# Side-chain choices in an antibody against Immunity protein 53

The target is Immunity protein 53 from Bacillales, or possibly one domain of it: MRKYVKLEVPEVNIHPLRITEGWKVNYNNFFEIDPRNLEPDDDCWFMFTESLLQLYHEKSSITLDLGWNLDISPDGNYLVWIIKNMDWENPIHEFTSDNYKKVIEYIEFHLKQITFTW

The starting binder is an antibody Fv: VH: EVQLVQSGAEVKKPGESLKISCKGSGYKFIFFNVGWVRQMPGKGLEWMGDINPLTGFATYSEKFKVQVTISADKSISTAYLQWSSLKASDTAMYYCARYPLKRPEDDELQQTYWGQGTLVTVSS VL: DIVMTQTPLSLSVTPGQPASISCRSSQSVLSKFGKLYLHWYLQKPGQSPQLLIYKASNRASGVPDRFSGSGSGTDFTLKISRVEAEDVGVYYCSQEFNLPYTFGQGTKVEIK

Structure prediction before any mutation:
């Protein structure tokens, strides 16, 4: 488990999400970094952007979108939207948390639920 | 000062390979995606794709994903655009760009910076 | 793909007069964080593109205050309050909300 990334050339890996059948990865910049373990001036905050993960489930036309609010700011939080039919103005689910593990649990729950429903 | 310096103009024949480069300086290279944009003669701008230099993960426009390879060498702060077999229709200007991050108090991180361009001419 | 449509495609402007360029996106470019990922670039003759306006209304560093951006949803406007000779070139709107990122066709601005 990696809790800290060194300055300048950090050793960091993409979080190994359990992505269930039917999901396409549009992009994935969701690293194995717990923001609660970072000091405010840690360079790893550069990896906390508004575009962390986007998954698309074609059969249901559902998008799962993860970002960090307040780009690169320690004062931000994760935001997960679940969107149907590209209707970004009316998400069907929304989850906000600064807790890395809760975000993973929320994402993986909905990936499984949608795969098994559709 | 943020700078993106691209490799020089190329004159090639159809079927030849080519790798052009974009070297970033004045910023922490691995934290910013580098994108590639094509401009055909007399035409507008087309986004080709980008790369996360830290992970090496490249994203492509569907139009280009089988045409080119995007890569980076983070040890020398350089991104690359590569063709295995050029076509005359690849004649264009190619720009690299450093895409912004958004930090509320740091205006510099919110800027897009562009390389000077690399002219690629492919003719028999 | 989000299609970006600019109007007009060409403008001739008397120096000192205002200019206005419209950009329409085929889908909303509003993020879940309430930010519009709509940007404006200027490509001066013989030069690389340069950022003018980001997130619809924010001037990039070093851009004069005669440039302003506005809009919401799918309709956006770039305004130049008083066009100067150095403002000639091709103006592009761009969305960086959804992949693939896309540009408008460009608006060529000239001095008459």
């Amino acid at each position: 488990m990696r809790k800290y990334v060194k300055l300048e050339v950090p050793e960091v890996n993409i979080h190994p999400l359990r992505i269930t059948e039917g999901w396409k990865v549009n992009y994935n910049n969701f690293f194995e970094i717990d923001p609660r373990n970072l000091e405010p001036d840690d360079d790893c905050w550069f990896m906390f952007t508004e575009s962390l993960l986007q998954l698309y489930h074609e059969k249901s036309s559902i998008t799962l979108d993860l970002g960090w609010n307040l780009d690169i700011s320690p004062d931000g939080n994760y935001l997960v939207w679940i969107i149907k039919n590209m209707d970004w103005e009316n998400p069907i689910h929304e989850f906000t948390s600064d807790n890395y593990k809760k975000v993973i649990e929320y994402i993986e729950f909905h990936l499984k639920q949608i795969t098994f429903t559709w | 000062e943020v700078q993106l310096v691209q490799s020089g103009a190329e004159v090639k024949k159809p079927g030849e390979s080519l790798k052009i480069s974009c070297k970033g300086s004045g910023y922490k290279f691995i934290f910013f995606n580098v994108g590639w944009v094509r401009q055909m003669p007399g035409k507008g701008l087309e986004w080709m794709g980008d790369i996360n230099p830290l992970t090496g993960f490249a994203t492509y426009s569907e139009k280009f994903k089988v045409q080119v390879t995007i890569s980076a060498d983070k040890s020398i702060s350089t991104a690359y655009l590569q063709w295995s077999s050029l076509k005359a229709s690849d004649t264009a200007m190619y720009y690299c760009a450093r895409y912004p991050l958004k930090r509320p108090e740091d205006d510099e991180l919110q800027q897009t910076y562009w390389g000077q361009g690399t002219l690629v001419t492919v003719s028999s | 793909d989000i299609v970006m449509t600019q109007t007009p495609l060409s403008l001739s402007v008397t120096p000192g007069q205002p200019a206005s360029i419209s950009c329409r996106s085929s889908q909303s470019v509003l993020s879940k964080f309430g930010k519009l990922y709509l940007h404006w670039y200027l490509q001066k003759p013989g030069q690389s593109p340069q950022l003018l306006i980001y997130k619809a209304s924010n001037r990039a560093s070093g851009v004069p205050d005669r440039f302003s951006g506005s809009g919401s949803g799918t309709d956006f406007t770039l305004k130049i309050s008083r066009v100067e000779a150095e403002d000639v070139g091709v103006y592009y709107c761009s969305q960086e909300f959804n992949l693939p990122y896309t540009f408008g066709q460009g608006t060529k601005v000239e001095i008459k």

The site offers a hydrophobic patch around Phe46 and Met47, a polar stretch including Glu50, Asn69 and Asp71, and the rings of Tyr27, Trp81 and Trp88. Target residues carry no prefix. H: and L: mark the binder's heavy and light chains, each numbered sequentially.

All structures here are predicted, and every outcome is computed from them, not measured. Each variant is compared with the parent, the best design so far, and replaces it only by ranking better.

## 1. H:R103N and L:F33Y

H:Arg103 rests against Ile72, while L:Phe33 lies across Glu50, Gly67, Trp68, Asn69 and Leu79. What happens when they become asparagine and tyrosine?

The variant ranks better and becomes the parent. H:Asn103 forms a backbone-to-backbone hydrogen bond with Asp71, which H:Pro104 now also touches, and the tyrosine keeps most of the old ring's contacts. Either substitution, or both, could be responsible.

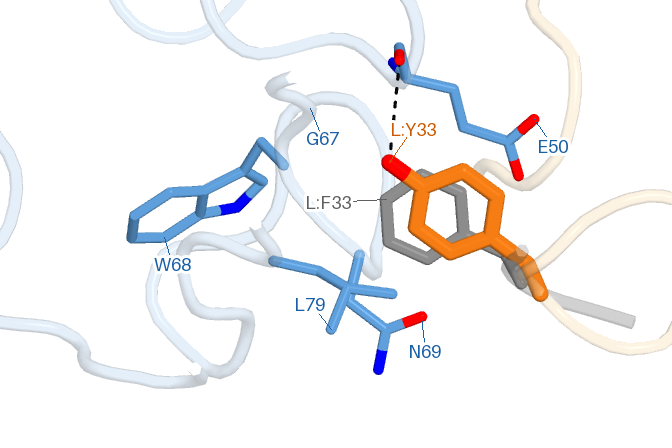
L:F33Y, old side chain gray and new orange, with target residues Glu50, Gly67, Trp68, Asn69 and Leu79 in blue. Throughout, dashed lines are the polar contacts of just the one model drawn; some don't hold up in repeat predictions, and the text doesn't count them.

## 2. H:F31D

In CDR-H1, H:Phe31 presses against Phe46 and Met47. How does aspartate fare there?

Predicted affinity decreases sharply, and the model cannot place the binder reliably. A short, charged side chain probably loses the hydrophobic contact and is costly to bury.

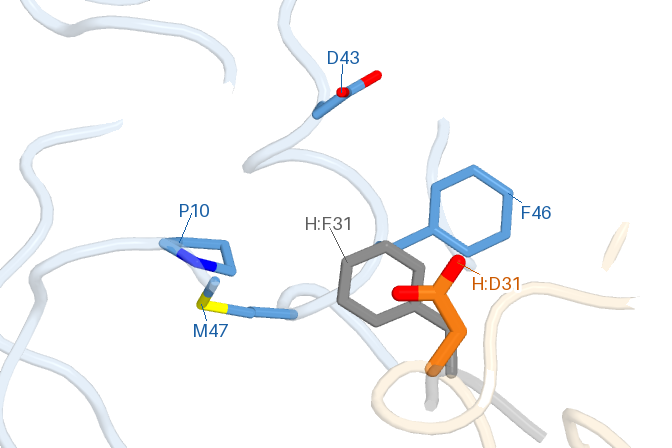
H:F31D beside Pro10, Asp43, Phe46 and Met47.

## 3. L:N98L

L:Asn98, in CDR-L3, has no consistent partner on the target. What does leucine do in its place?

This variant is predicted to bind better, so the substitution stays. Leucine settles against Trp88, whose broad ring plausibly suits a nonpolar neighbour more than an amide.

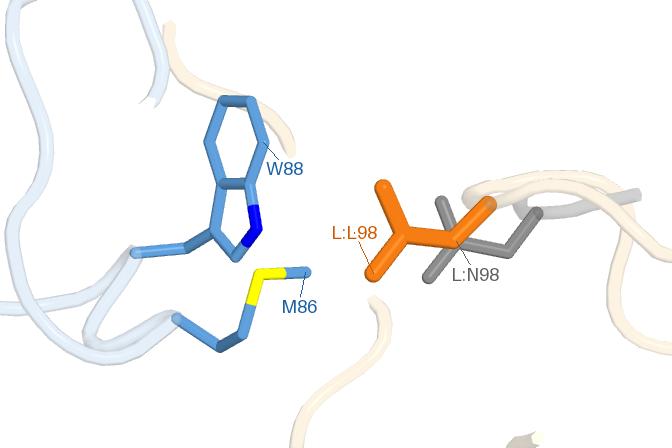
L:N98L with Met86 and Trp88.

## 4. H:L109I

H:Leu109 in CDR-H3 only grazes Ile72. Does switching to its isomer, isoleucine, matter?

The ranking hardly moves. Isoleucine grazes the same residue, suggesting that branching matters little at so marginal a contact.

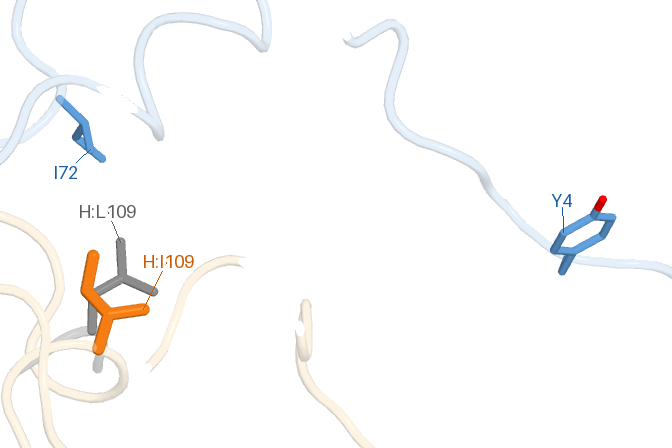
H:L109I with Tyr4 and Ile72.

## 5. H:L54F

From CDR-H2, H:Leu54 meets the target's Phe31 and Met47. What follows from a larger, aromatic side chain?

Predicted affinity is essentially unchanged, and leucine stays. Phenylalanine keeps both partners and adds Val9 and Val12, so extra contacts alone do not guarantee a better rank.

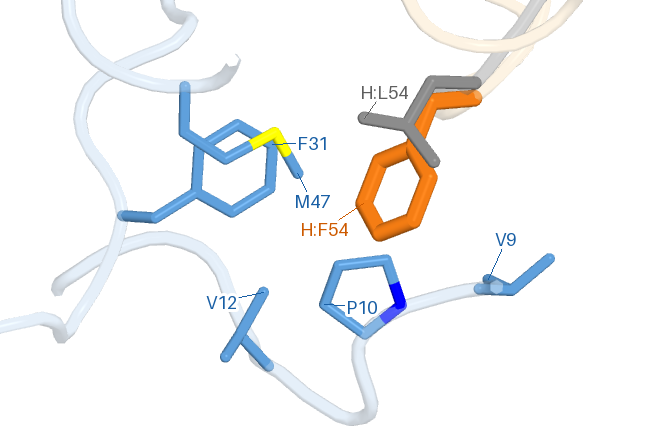
H:L54F among the target's Val9, Val12, Phe31 and Met47.

## 6. H:L101K

H:Leu101 in CDR-H3 leans on Ile72. What if it becomes a positively charged lysine?

The two designs perform alike in silico. Lysine hydrogen-bonds to the backbone of Phe46 and lies against Thr49, perhaps an even trade for the leucine's contact.

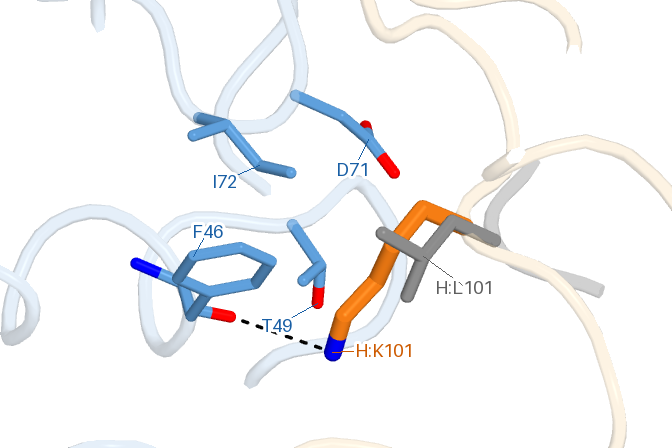
H:L101K with Phe46, Thr49, Asp71 and Ile72.

## 7. H:T55N and L:K32D

H:Thr55 touches the target's Phe31. L:Lys32, in CDR-L1, forms a salt bridge with Asp65 and runs along Leu79 and Trp81. What comes of making them asparagine and aspartate, respectively?

By the model, this variant is far less likely to bind, and no dependable arrangement of the complex emerges. Repulsion between the new aspartate and Asp65 is a reasonable suspect, but its effect cannot be separated from that of H:T55N.

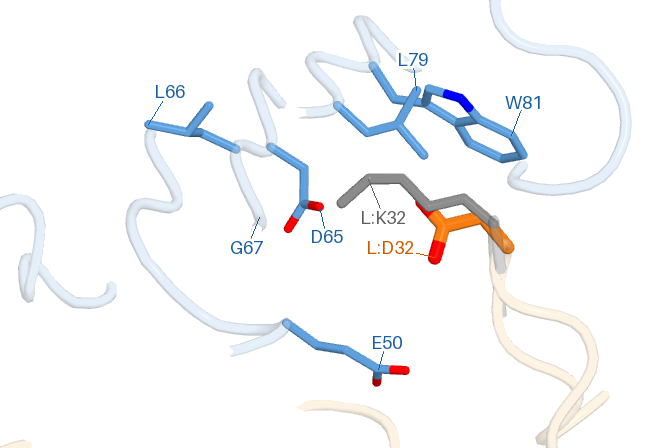
L:K32D with Glu50, Asp65, Leu79 and Trp81.

## 8. H:T59L

H:Thr59 in CDR-H2 makes no lasting contact with the target. How does leucine compare?

It ranks about level with the parent. Leucine merely brushes Asn26 and Tyr27, probably burying too little surface to count.

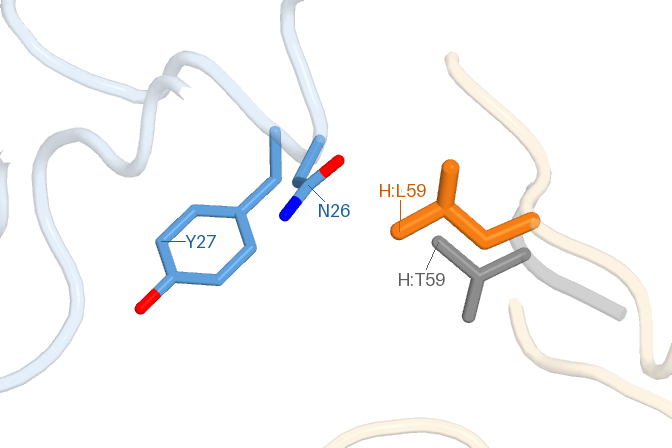
H:T59L near Asn26 and Tyr27.

## 9. L:Y33R

The ring of L:Tyr33 covers Glu50, Gly67, Trp68, Asn69 and Leu79. With an acid among those neighbours, what does arginine bring?

The variant ranks far worse, with no trustworthy docked structure to inspect. Any attraction to Glu50 seemingly fails to make up for losing the aromatic ring.

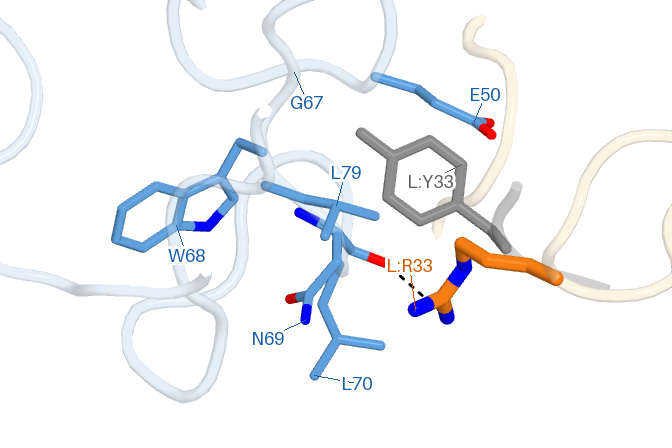
L:Y33R with Glu50, Gly67, Trp68, Asn69 and Leu79.

## 10. H:D106E

H:Asp106 in CDR-H3 has no regular target partner. Does lengthening it to glutamate change anything?

Predicted binding stays much the same. Glutamate keeps the charge and likewise finds no stable contact, which may explain the tie.

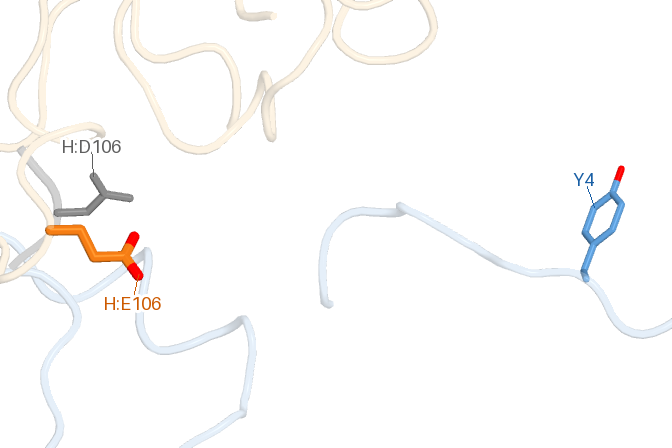
H:D106E with Tyr4.

## 11. H:K28Q

In the parent, H:Lys28 of CDR-H1 just skims Val5. What is the effect of neutral glutamine?

The variant is about as likely to bind, by the model. Glutamine lightly touches Val5 and Leu7. Although the lysine pairs with Asp43 in some predicted structures, its charge appears dispensable.

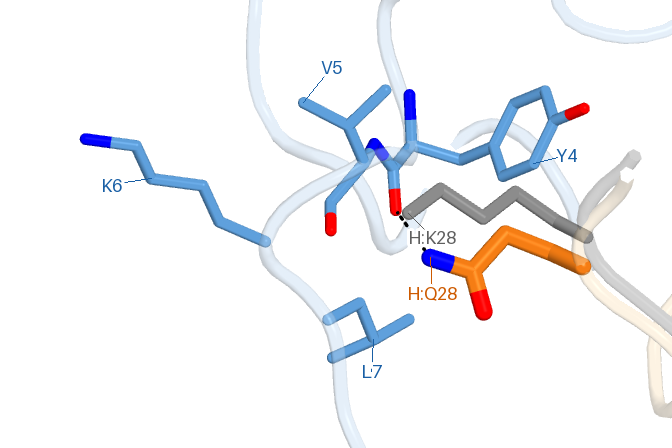
H:K28Q near Tyr4, Val5, Lys6 and Leu7.

## 12. H:P104S

H:Pro104 sits against Asp71. What happens when serine replaces this rigid CDR-H3 residue?

The variant outperforms the parent in silico and takes its place. Serine itself only brushes Asp71 and Ile72, but H:Lys102 exchanges simple contact with Glu50 for a salt bridge. Hydrogen bonds also appear from H:Asn103 to Asn69 and from H:Thr55 to Asn29. Releasing proline's backbone constraint may let the loop fit the polar stretch more closely.

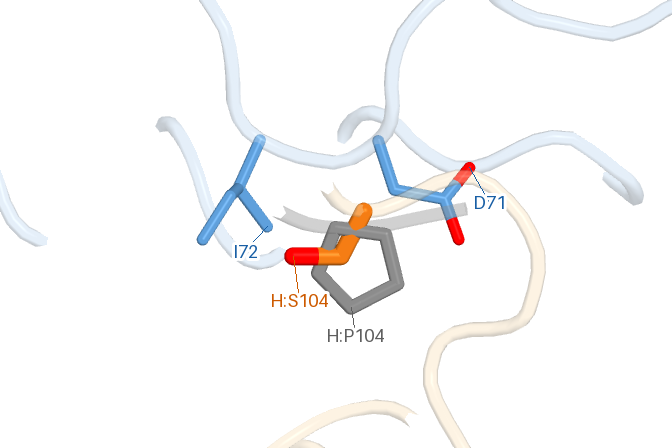
H:P104S beside Asp71 and Ile72.

## 13. H:T55S

H:Thr55 in CDR-H2 now hydrogen-bonds to Asn29 and touches the target's Phe31. How does serine, one methyl group smaller, perform?

Predicted affinity increases, and serine is carried forward. Both interactions survive, and H:Asn52 now nestles against Asn29. Removing the methyl may ease crowding while preserving the useful hydroxyl.

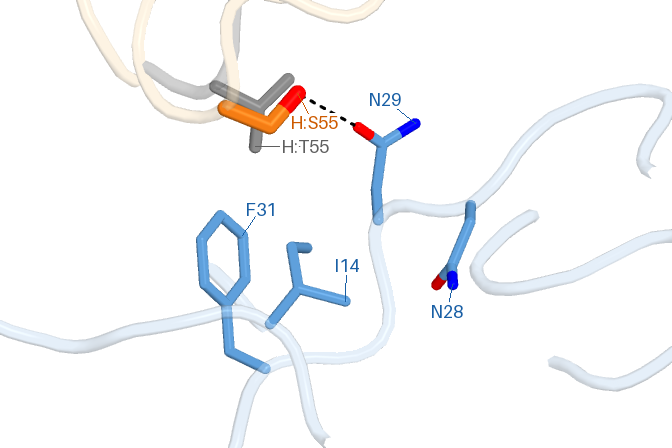
H:T55S with the target's Ile14, Asn28, Asn29 and Phe31.

## 14. H:D106Q

H:Asp106 still lacks a firm contact. What if glutamine removes its charge?

The rank is practically unchanged. Glutamine only just reaches Ile72, and together with the glutamate result this suggests a tolerant, peripheral position.

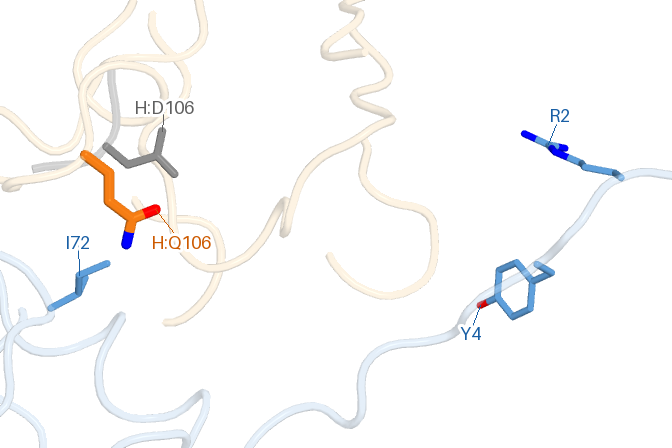
H:D106Q with Arg2, Tyr4 and Ile72.

## 15. L:Y33L

L:Tyr33 now adds a hydrogen bond with the backbone of Glu50 to its ring contacts. Where does leucine, nonpolar but not aromatic, leave the design?

It is predicted to bind worse, so tyrosine remains. Leucine still meets Glu50 and Asn69 but loses Gly67, Trp68, Leu79 and the hydrogen bond. H:Asn103 also loses its bond to Asn69. New hydrogen bonds to Glu50 from H:Asn103 and L:Tyr37 apparently cannot compensate for the smaller footprint.

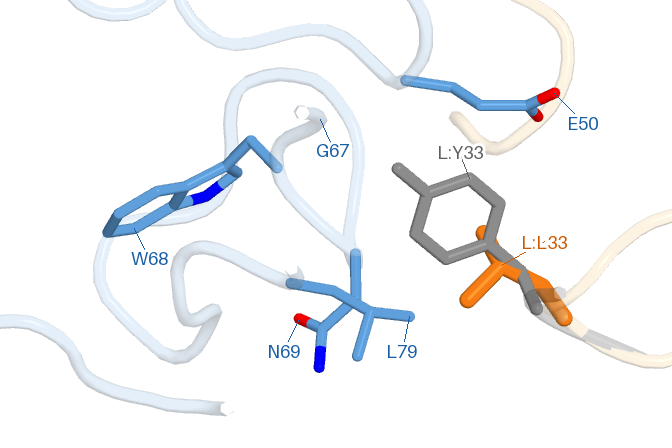
L:Y33L with Glu50, Gly67, Trp68, Asn69 and Leu79.

## What the target wants

The best design is variant 13, which carries H:T55S, H:R103N, H:P104S, L:F33Y and L:N98L. It ranks far better than the start, and its interface is predicted with confidence.

Its sequence is: VH: EVQLVQSGAEVKKPGESLKISCKGSGYKFIFFNVGWVRQMPGKGLEWMGDINPLSGFATYSEKFKVQVTISADKSISTAYLQWSSLKASDTAMYYCARYPLKNSEDDELQQTYWGQGTLVTVSS VL: DIVMTQTPLSLSVTPGQPASISCRSSQSVLSKYGKLYLHWYLQKPGQSPQLLIYKASNRASGVPDRFSGSGSGTDFTLKISRVEAEDVGVYYCSQEFLLPYTFGQGTKVEIK

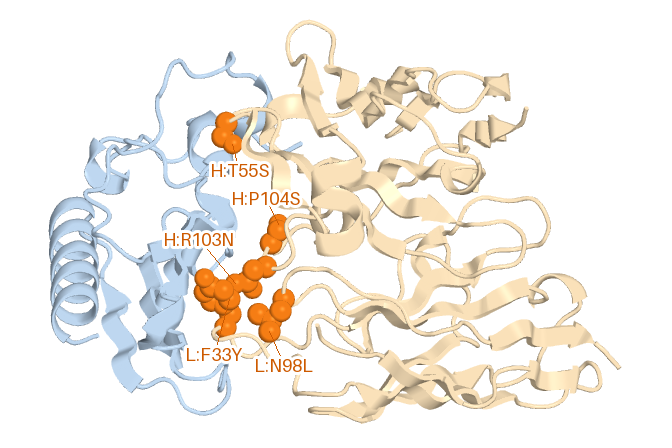
The final complex, with the target pale blue, the binder pale orange and side chains that differ from the start as orange spheres.

The predictions favor aromatic anchors: H:Phe31 on the Phe46 and Met47 patch, and L:Tyr33 across the surface from Glu50 to Leu79. They also favor nonpolar L:Leu98 against Trp88 and a small hydroxyl side chain, H:Ser55, beside Asn29. In CDR-H3 they prefer H:Ser104 to proline, with H:Lys102 pairing with Glu50 and H:Asn103 hydrogen-bonding to Asn69 and Asp71.

They argue against putting an acid on the hydrophobic patch or replacing L:Tyr33 with arginine or leucine. Keeping L:Lys32 positive opposite Asp65 looks prudent, though that evidence comes from a paired substitution. Extra bulk at H:Leu54 and glancing contacts at the rim bring no clear predicted gain.